# Side-chain swaps in a minibinder against the mercuric resistance operon regulatory protein

The target was the mercuric resistance operon regulatory protein from Nitrospirales, possibly a single domain of it. Its binding site was a mostly helical surface combining basic side chains, a glutamate and a hydrophobic patch.

Target sequence: MKIGQVAEQAGVGIETIRFYERKGLLAKPLRTDGGYREYPKVAVAKIRFIKKAKDLGFSLSEIVDLLALETNPDATCADVKHRAIEKISAIQERVNDLQRMKRALGRLVASCNENGPIVNCPIIECFGTSHKKEDSQ

Starting 75-residue minibinder: SHEIAEIARGIDKIPDEELREIHQSLLKQIAGMPKAPREKYLKELRRLVDRSPGMTSEEITRELDKILELMSPYL

Modelled complex:
């Protein structure tokens, strides 16, 4: 398949396919007698796999690891499951962090005097140190 | 816009057909982005395309790869 056909069927731009080759997610294609890149039919499926893994929050380096499991004769579904469990844990940590940030901002908003001067704004003071800003003296 | 049209015109002058196709696809990708990343990456692509008449295909490829690395969260 030519790169344009792969791009169309996989739903990505040609630049994305070129980038995936450079990052090692796709094998370098063979060249035809005409000098253009020729991709195997499995390249479309591999690109779709990469897209789905990205949508679930896997980094490109983690996706390289997942693809390596596919070619490892000693690999099992347990190996893939462990990667997914690690990703779930990382997502949960990010959810917890976002919830902490949301609660902190919520407390600052609840303390806001909309009509007060900006120098006394508790939201602005929070971005400083634990001490009041110099101009609050 | 005017900047996108100027970049497209410069891409058409790249002699290597494969590189031309990659840059055209990249421009389309960038044009579909939100305003802030679009302006950032259009600037980078414009800089490369403006210099490309004096560059070899290998040099253009290396500079393109740098732009793609910067865009990696979107690829």
């Amino acid at each position: 398949m030519k790169i344009g056909q792969v791009a169309e069927q996989a739903g990505v731009g040609i630049e994305t396919i070129r980038f995936y080759e450079r990052k090692g997610l796709l094998a370098k294609p063979l060249r035809t007698d005409g000098g253009y890149r020729e991709y195997p039919k499995v390249a479309v499926a591999k690109i779709r796999f990469i897209k789905k893994a990205k949508d679930l929050g896997f980094s490109l380096s983690e996706i390289v690891d997942l693809l390596a499991l596919e070619t490892n004769p000693d690999a099992t579904c347990a190996d893939v499951k462990h990667r997914a469990i690690e990703k779930i844990s990382a997502i949960q940590e990010r959810v917890n962090d976002l919830q902490r940030m949301k609660r902190a901002l919520g407390r600052l908003v609840a303390s806001c005097n909309e009509n007060g001067p900006i120098v006394n704004c508790p939201i602005i003071e929070c971005f400083g140190t634990s001490h009041k800003k110099e101009d609050s003296q | 816009s005017h900047e996108i049209a100027e970049i497209a015109r410069g891409i058409d002058k790249i002699p290597d057909e494969e590189l031309r196709e990659i840059h055209q696809s990249l421009l389309k990708q960038i044009a579909g982005m939100p305003k802030a990343p679009r302006e950032k990456y259009l600037k980078e692509l414009r800089r490369l395309v403006d210099r490309s008449p004096g560059m070899t295909s290998e040099e253009i490829t290396r500079e393109l790869d740098k732009i793609l690395e910067l865009m990696s969260p979107y690829l």

Initially, binder helix 2 lay against target Ile14, Glu15 and Arg18 and reached Arg31 and Arg37. Helix 4 and the tail met target Phe19, Tyr20, Arg22, Lys23 and Lys54. All structures and binding outcomes here were computed estimates, and none was measured.

## 1. Arg9Glu

With Arg9Glu in helix 1, computed binding went up sharply, and the variant became the best design so far. Neither side chain made a lasting contact with the target, so contacts did not explain the gain. A more negative binder may have suited the basic site at long range.

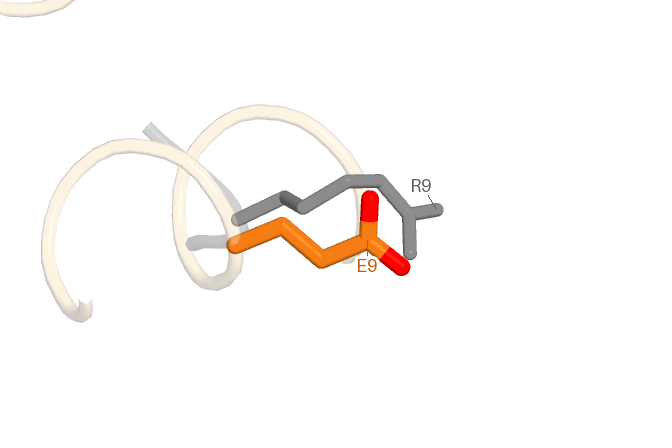
Arg9Glu, with the old side chain gray and the new one orange; target residues, blue in close-ups, are too distant to appear here. The close-ups each come from a single predicted structure, whose polar contacts are dashed; the text goes by what most predictions agree on, which may be fewer bonds.

## 2. Ser25Asn + Leu26Lys

The helix 2 pair Ser25Asn + Leu26Lys scored far below the best design so far and was dropped. Binder Ser25 had hydrogen-bonded to target Glu15 and the Ile14 backbone, while Leu26 had rested against that glutamate. The variant could not be placed reliably. Crowding around the serine's position was plausible, but either swap could have been responsible.

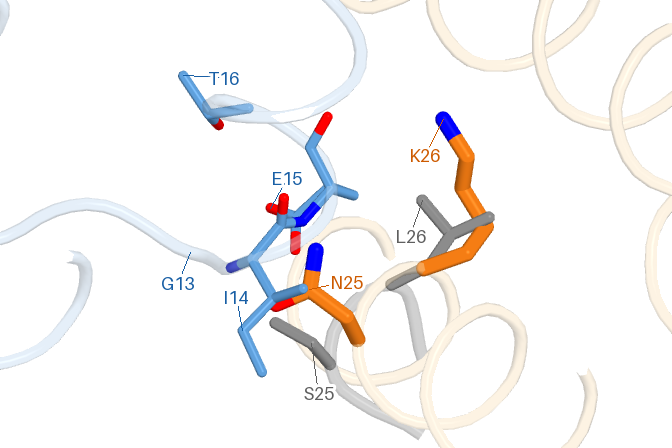
Ser25Asn + Leu26Lys laid onto the earlier pose, with target Gly13, Ile14, Glu15 and Thr16.

## 3. Glu18Asp + Ile22Gln + Ser72Pro

Glu18Asp + Ile22Gln + Ser72Pro was predicted to bind more tightly, and all three swaps were carried forward. On helix 2, the shorter Asp18 kept the salt bridge to target Arg37 and exchanged Arg31 for Arg18. Gln22 preserved the packing against target Glu15 and Arg18, and its amide added a hydrogen bond to Arg22. On helix 4, Pro72 gave up the serine's contact with target Phe19.

The binder also shifted: its Thr61, Asp65 and Pro73 gained contacts with target Arg22, Phe19 and Lys54, respectively, while its Leu75 left Phe19. No single swap could be credited.

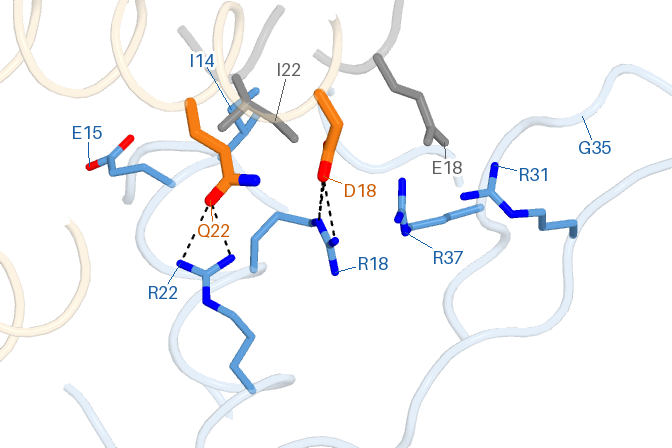
Ile22Gln + Glu18Asp, with target Glu15, Arg18, Arg22, Arg31 and Arg37.

## 4. Leu68Ala + Tyr74Leu

The predicted effect of Leu68Ala + Tyr74Leu, both in helix 4, was strongly negative, and neither was kept. Leu68 had covered target Glu15 and Phe19, whereas Tyr74 had only grazed target Gly11 and Lys51. Losing the bulk of Leu68 seemed the likelier cause, although the swaps were not separated and the new pose was uncertain.

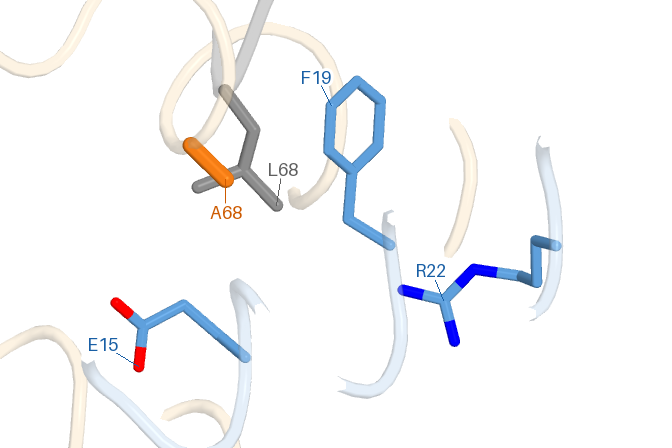
Leu68Ala, with target Glu15, Phe19 and Arg22.

## 5. Glu21Lys + Leu64Gln

Glu21Lys + Leu64Gln underperformed badly in silico and was discarded. Glu21 in helix 2 had only brushed target Ile14, as Leu64 in helix 4 had target Arg22, so those contacts explained little. No dependable pose emerged. The lysine may have been repelled by the basic site, or the glutamine may have loosened the binder's own packing.

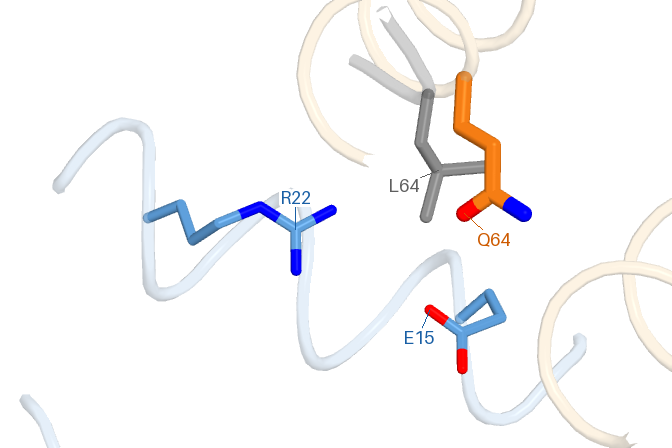
Leu64Gln, with target Glu15 and Arg22.

## 6. Asp65Tyr

Computed binding fell steeply with Asp65Tyr in helix 4, so the aspartate stayed. It had lain against target Phe19 and formed a salt bridge with Arg22. The variant had no trustworthy placement, suggesting that a large neutral ring was a poor substitute for a compact acid here.

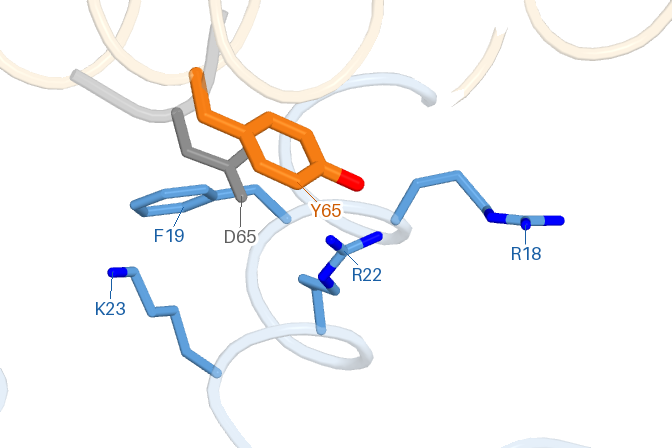
Asp65Tyr, with target Arg18, Phe19, Arg22 and Lys23.

## 7. Asp18Tyr

Asp18Tyr in helix 2 was predicted to bind far more weakly and was rejected. The aspartate had bridged target Arg18 and Arg37, and with tyrosine the binding mode became uncertain. These arginines probably needed a negatively charged partner.

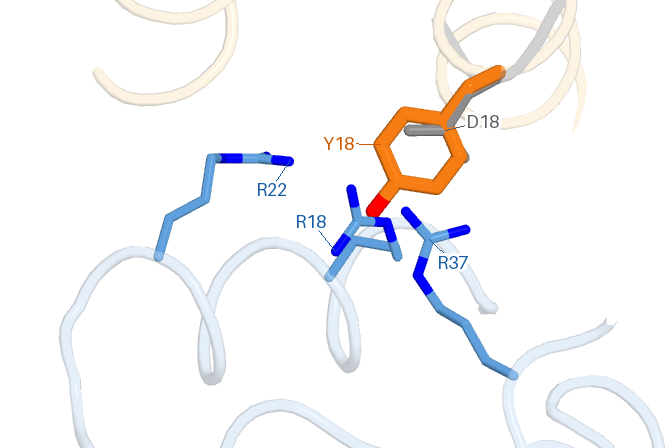
Asp18Tyr laid onto the earlier pose, with target Arg18, Arg22 and Arg37.

## 8. Gln29Arg + Pro72Trp

Gln29Arg + Pro72Trp outperformed the best design so far in silico and replaced it. On helix 2, Gln29 had rested on target Gly13, whereas Arg29 formed a salt bridge with target Glu15 and a hydrogen bond to Thr16. On helix 4, where proline had lacked a stable partner, the broad tryptophan ring reached target Phe19, Leu25, Lys54, Ser59, Leu60 and Ile63, a largely hydrophobic patch.

Nearby, binder Glu69 settled against target Phe19 and Lys23, binder Pro73 traded its packing against target Lys54 for a backbone hydrogen bond, and binder Leu68 left target Glu15. Either swap, or both, could have supplied the gain.

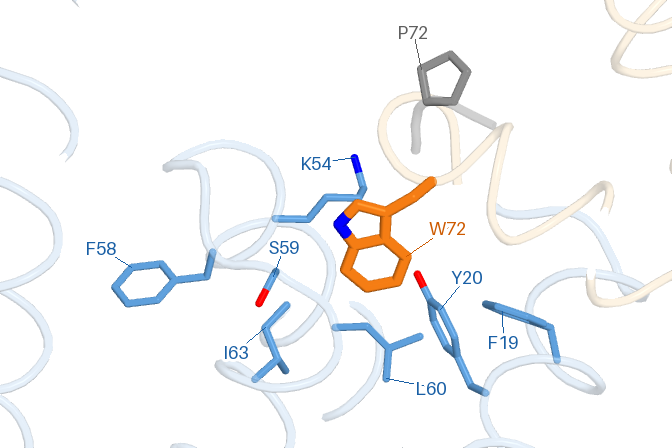
Pro72Trp, with the old binder laid onto the new pose, beside target Phe19, Lys54, Ser59, Leu60 and Ile63.

## 9. Arg29His

Arg29His in helix 2 scored about level with the best design so far and was not adopted. A hydrogen bond to target Glu15 replaced the salt bridge, and the bond to target Thr16 disappeared. The arginine's particular contacts therefore appeared dispensable.

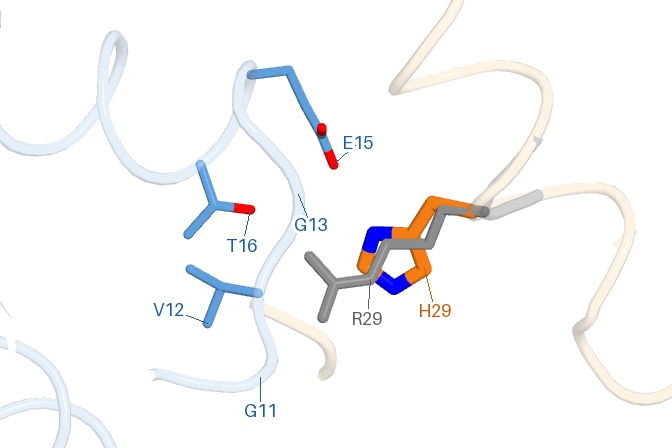
Arg29His, with target Gly13, Glu15 and Thr16.

## 10. Ser57Ala

The predicted effect of Ser57Ala in helix 4 was neutral, and serine was retained. Neither residue engaged the target consistently. Binder Arg29 lost its salt bridge to target Glu15, again without evident cost.

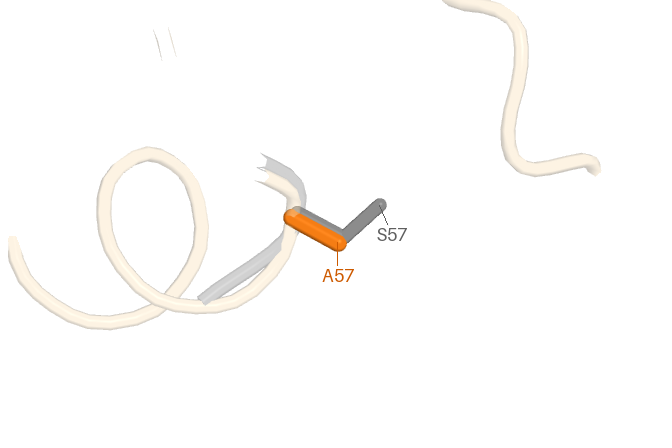
Ser57Ala, with no target residue near enough to draw.

## 11. Leu75Phe

Leu75Phe, at the end of the binder's tail, scored below the best design so far and was dropped. Leucine had touched target Phe19 and made a backbone hydrogen bond to Tyr20. Phenylalanine touched target Thr16 and Phe19 but lacked that bond. Binder Trp72 also lost target Leu25, and binder Pro73 its bond to target Lys54, suggesting a rearranged tail.

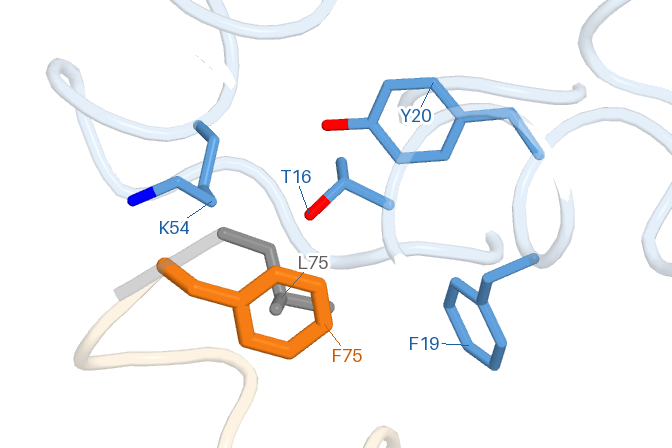
Leu75Phe, with target Thr16, Phe19, Tyr20 and Lys54.

## 12. Asp18Glu + Arg29His + Leu75Phe

Computed binding went down with Asp18Glu + Arg29His + Leu75Phe, which was not kept. Binder Glu18 paired with target Arg31 and Arg37 instead of Arg18 and Arg37, and binder His29 scarcely reached target Glu15. The tail repeated the changes of variant 11, although Trp72 gained a hydrogen bond to the target Phe58 backbone. Having been unfavorable alone, Leu75Phe was the likeliest cause.

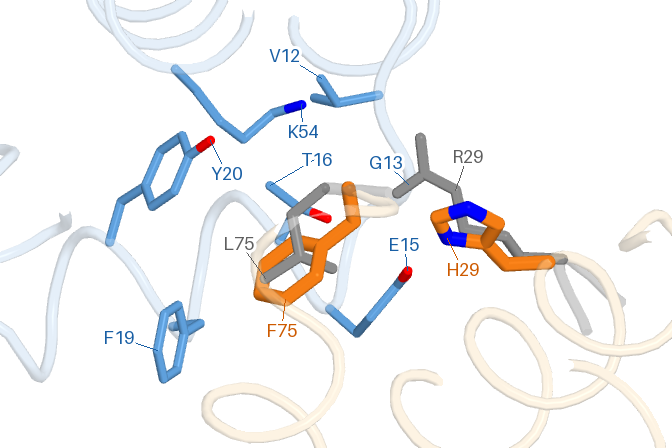
Leu75Phe + Arg29His, with target Glu15, Thr16, Phe19, Tyr20 and Lys54.

## 13. Asp18Glu + Glu21Met

Asp18Glu + Glu21Met in helix 2 left computed binding essentially unchanged, and the best design so far stood. Glu18 again bridged target Arg31 and Arg37, while methionine turned a marginal contact with target Ile14 into packing. Either acid seemed workable at position 18.

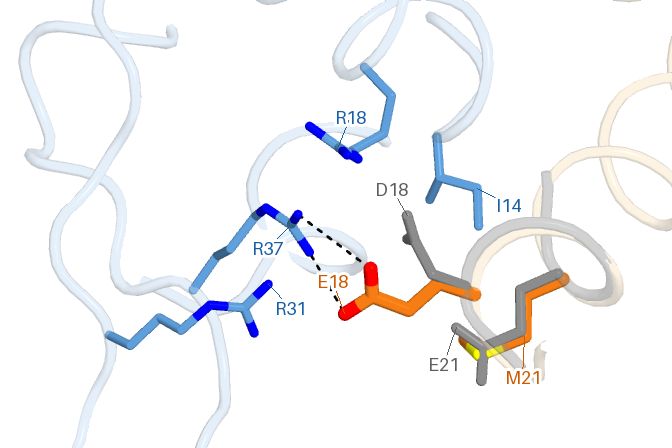
Asp18Glu + Glu21Met, with target Ile14, Arg18, Arg31 and Arg37.

## 14. Asp18Asn + Leu26Asp

Much weaker binding was predicted for Asp18Asn + Leu26Asp in helix 2, and the pair was discarded. Asparagine removed the charge facing target Arg18 and Arg37, while aspartate put an acid where leucine had lain against target Glu15. Both were plausible electrostatic penalties, but the pose was too uncertain to examine either.

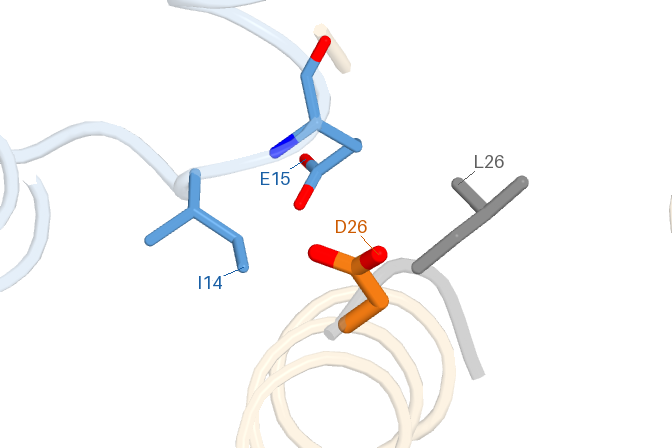
Leu26Asp laid onto the earlier pose, with target Ile14 and Glu15.

## 15. Leu68Arg + Trp72Ser

The helix 4 variant Leu68Arg + Trp72Ser scored far below the best design so far and was set aside. Arg68 still met target Phe19, but Ser72 offered only a backbone hydrogen bond to target Lys54 in place of the tryptophan's broad packing. The binder moved, losing its Ser25 packing with target Ile14, its Pro73 bond to target Lys54 and its Leu75 contact with target Phe19. Uncovering the hydrophobic patch probably hurt, as the added positive charge may have.

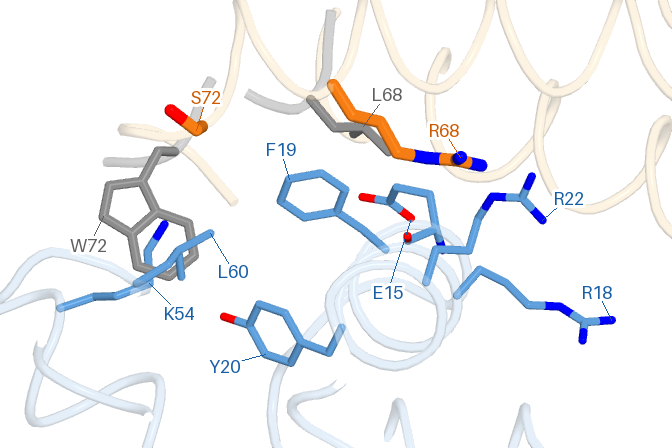
Trp72Ser + Leu68Arg, with target Arg18, Phe19, Arg22, Lys54 and Leu60.

## 16. Glu21Gly + Leu42Ile + Glu69Asp

Glu21Gly + Leu42Ile + Glu69Asp roughly matched the best design so far in silico and was not carried forward. Position 21 in helix 2 still only skimmed target Ile14, and position 42 in helix 3 stayed out of the interface. In helix 4, Asp69 lost packing against target Lys23 but kept that salt bridge and the Phe19 contact, which apparently sufficed.

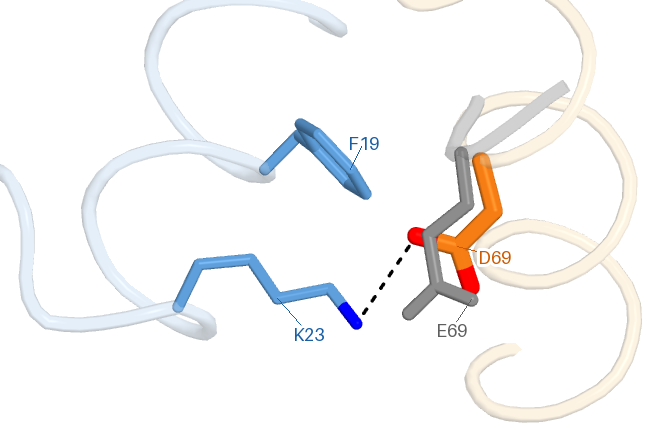
Glu69Asp, with target Phe19 and Lys23.

## 17. Asp18Glu + Gln22Asn + Leu68Asn

For Asp18Glu + Gln22Asn + Leu68Asn, the predicted effect was strongly negative, and none was kept. Binder Glu18 bridged target Arg37 but merely lay against Arg18. Binder Asn22 hydrogen-bonded to target Arg18 rather than Arg22, and binder Asn68 remained beside target Phe19. New contacts, including a salt bridge from binder Glu21 to target Arg18, did not compensate. Since Glu18 had been tolerated in variant 13, suspicion fell on the shorter amide at 22 or the polar group at 68.

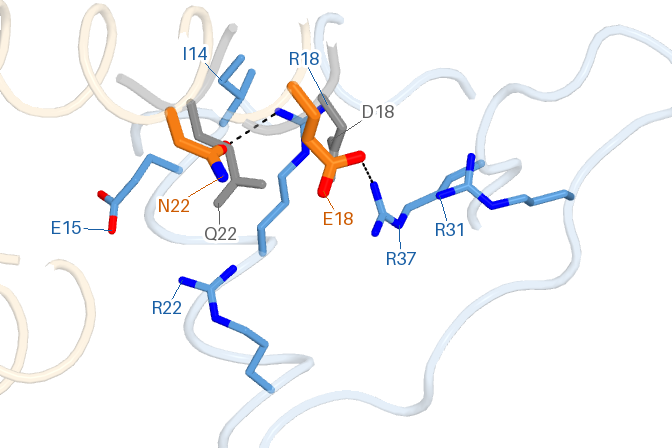
Gln22Asn + Asp18Glu, with target Glu15, Arg18, Arg22 and Arg37.

## 18. Pro53Gly

Computed binding held steady with Pro53Gly in a binder loop, so proline stayed. Neither residue had a persistent target partner. A hydrogen bond from binder Trp72 to the target Phe58 backbone appeared without clear benefit.

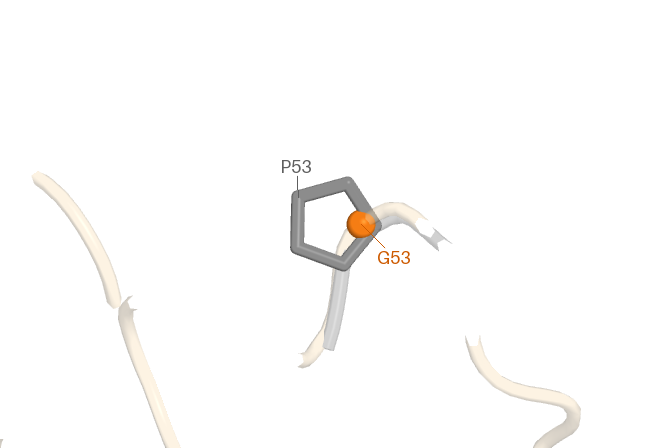
Pro53Gly, with no target residue near enough to draw.

## 19. Leu75Tyr

The tail swap Leu75Tyr was predicted to bind about as tightly as the best design so far and was not adopted. Tyrosine gave up target Phe19 and Tyr20 and only grazed Lys54. Binder Trp72 and Pro73 lost the same contacts as with Phe75, so those losses alone could not explain variant 11. Elsewhere, binder Leu68 regained target Glu15, binder Trp72 bonded to the target Phe58 backbone, and binder Arg29 approached the like-charged target Lys54.

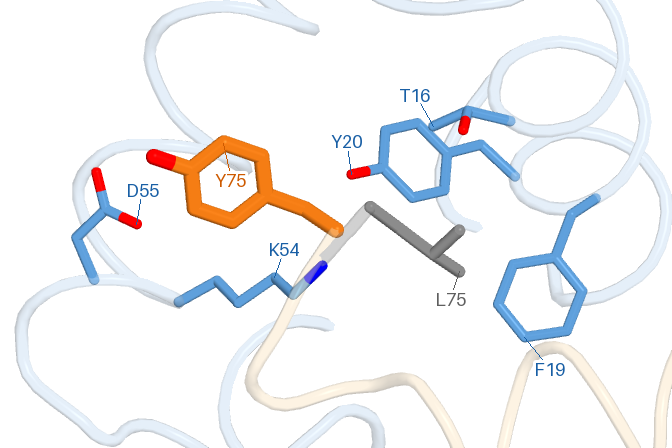
Leu75Tyr, with target Thr16, Phe19, Tyr20, Lys54 and Asp55.

## The final design

Variant 8 was the best overall, carrying Arg9Glu + Glu18Asp + Ile22Gln + Gln29Arg + Ser72Trp relative to the start. It scored far above the starting design, and its interface was predicted with confidence.

Final sequence: SHEIAEIAEGIDKIPDEDLREQHQSLLKRIAGMPKAPREKYLKELRRLVDRSPGMTSEEITRELDKILELMWPYL

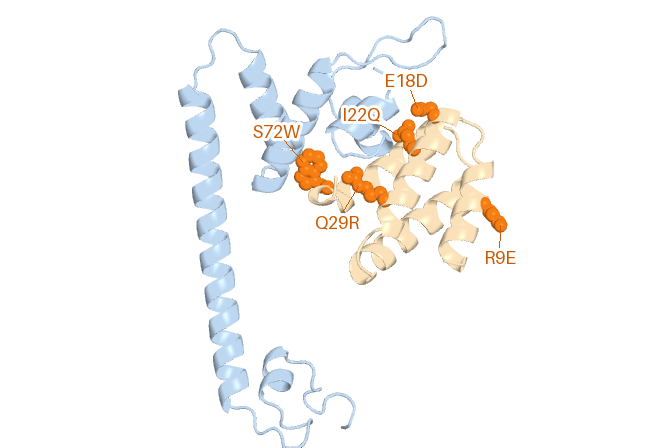
The final complex, with the target pale blue, the binder pale orange and side chains that differ from the start as orange spheres.

## What this target wants from a binder

The predictions favored acids facing the target's basic residues: aspartate or glutamate at binder position 18 for Arg37 and its neighboring arginines, aspartate at 65 for Arg22, and either acid at 69 for Lys23. Glutamate in place of arginine at position 9 helped greatly without any steady contact.

Along helix 2, they favored Gln22 reaching target Arg22, a small Ser25 bonding to the target Ile14 backbone, and Leu26 against target Glu15. On helix 4, they favored hydrophobic Leu68 and a large Trp72 over the patch around target Phe19. These preferences all came from combined swaps, so each was less certain individually. Binder positions 29, 42, 53 and 57 tolerated the alternatives tried on the final design, and position 21 accepted methionine or glycine.

The predictions argued against tyrosine in place of the acids at 18 or 65, and against phenylalanine at 75. They also disfavored every combination that put a charge at 26, replaced Leu68 or Leu64, or removed Trp72.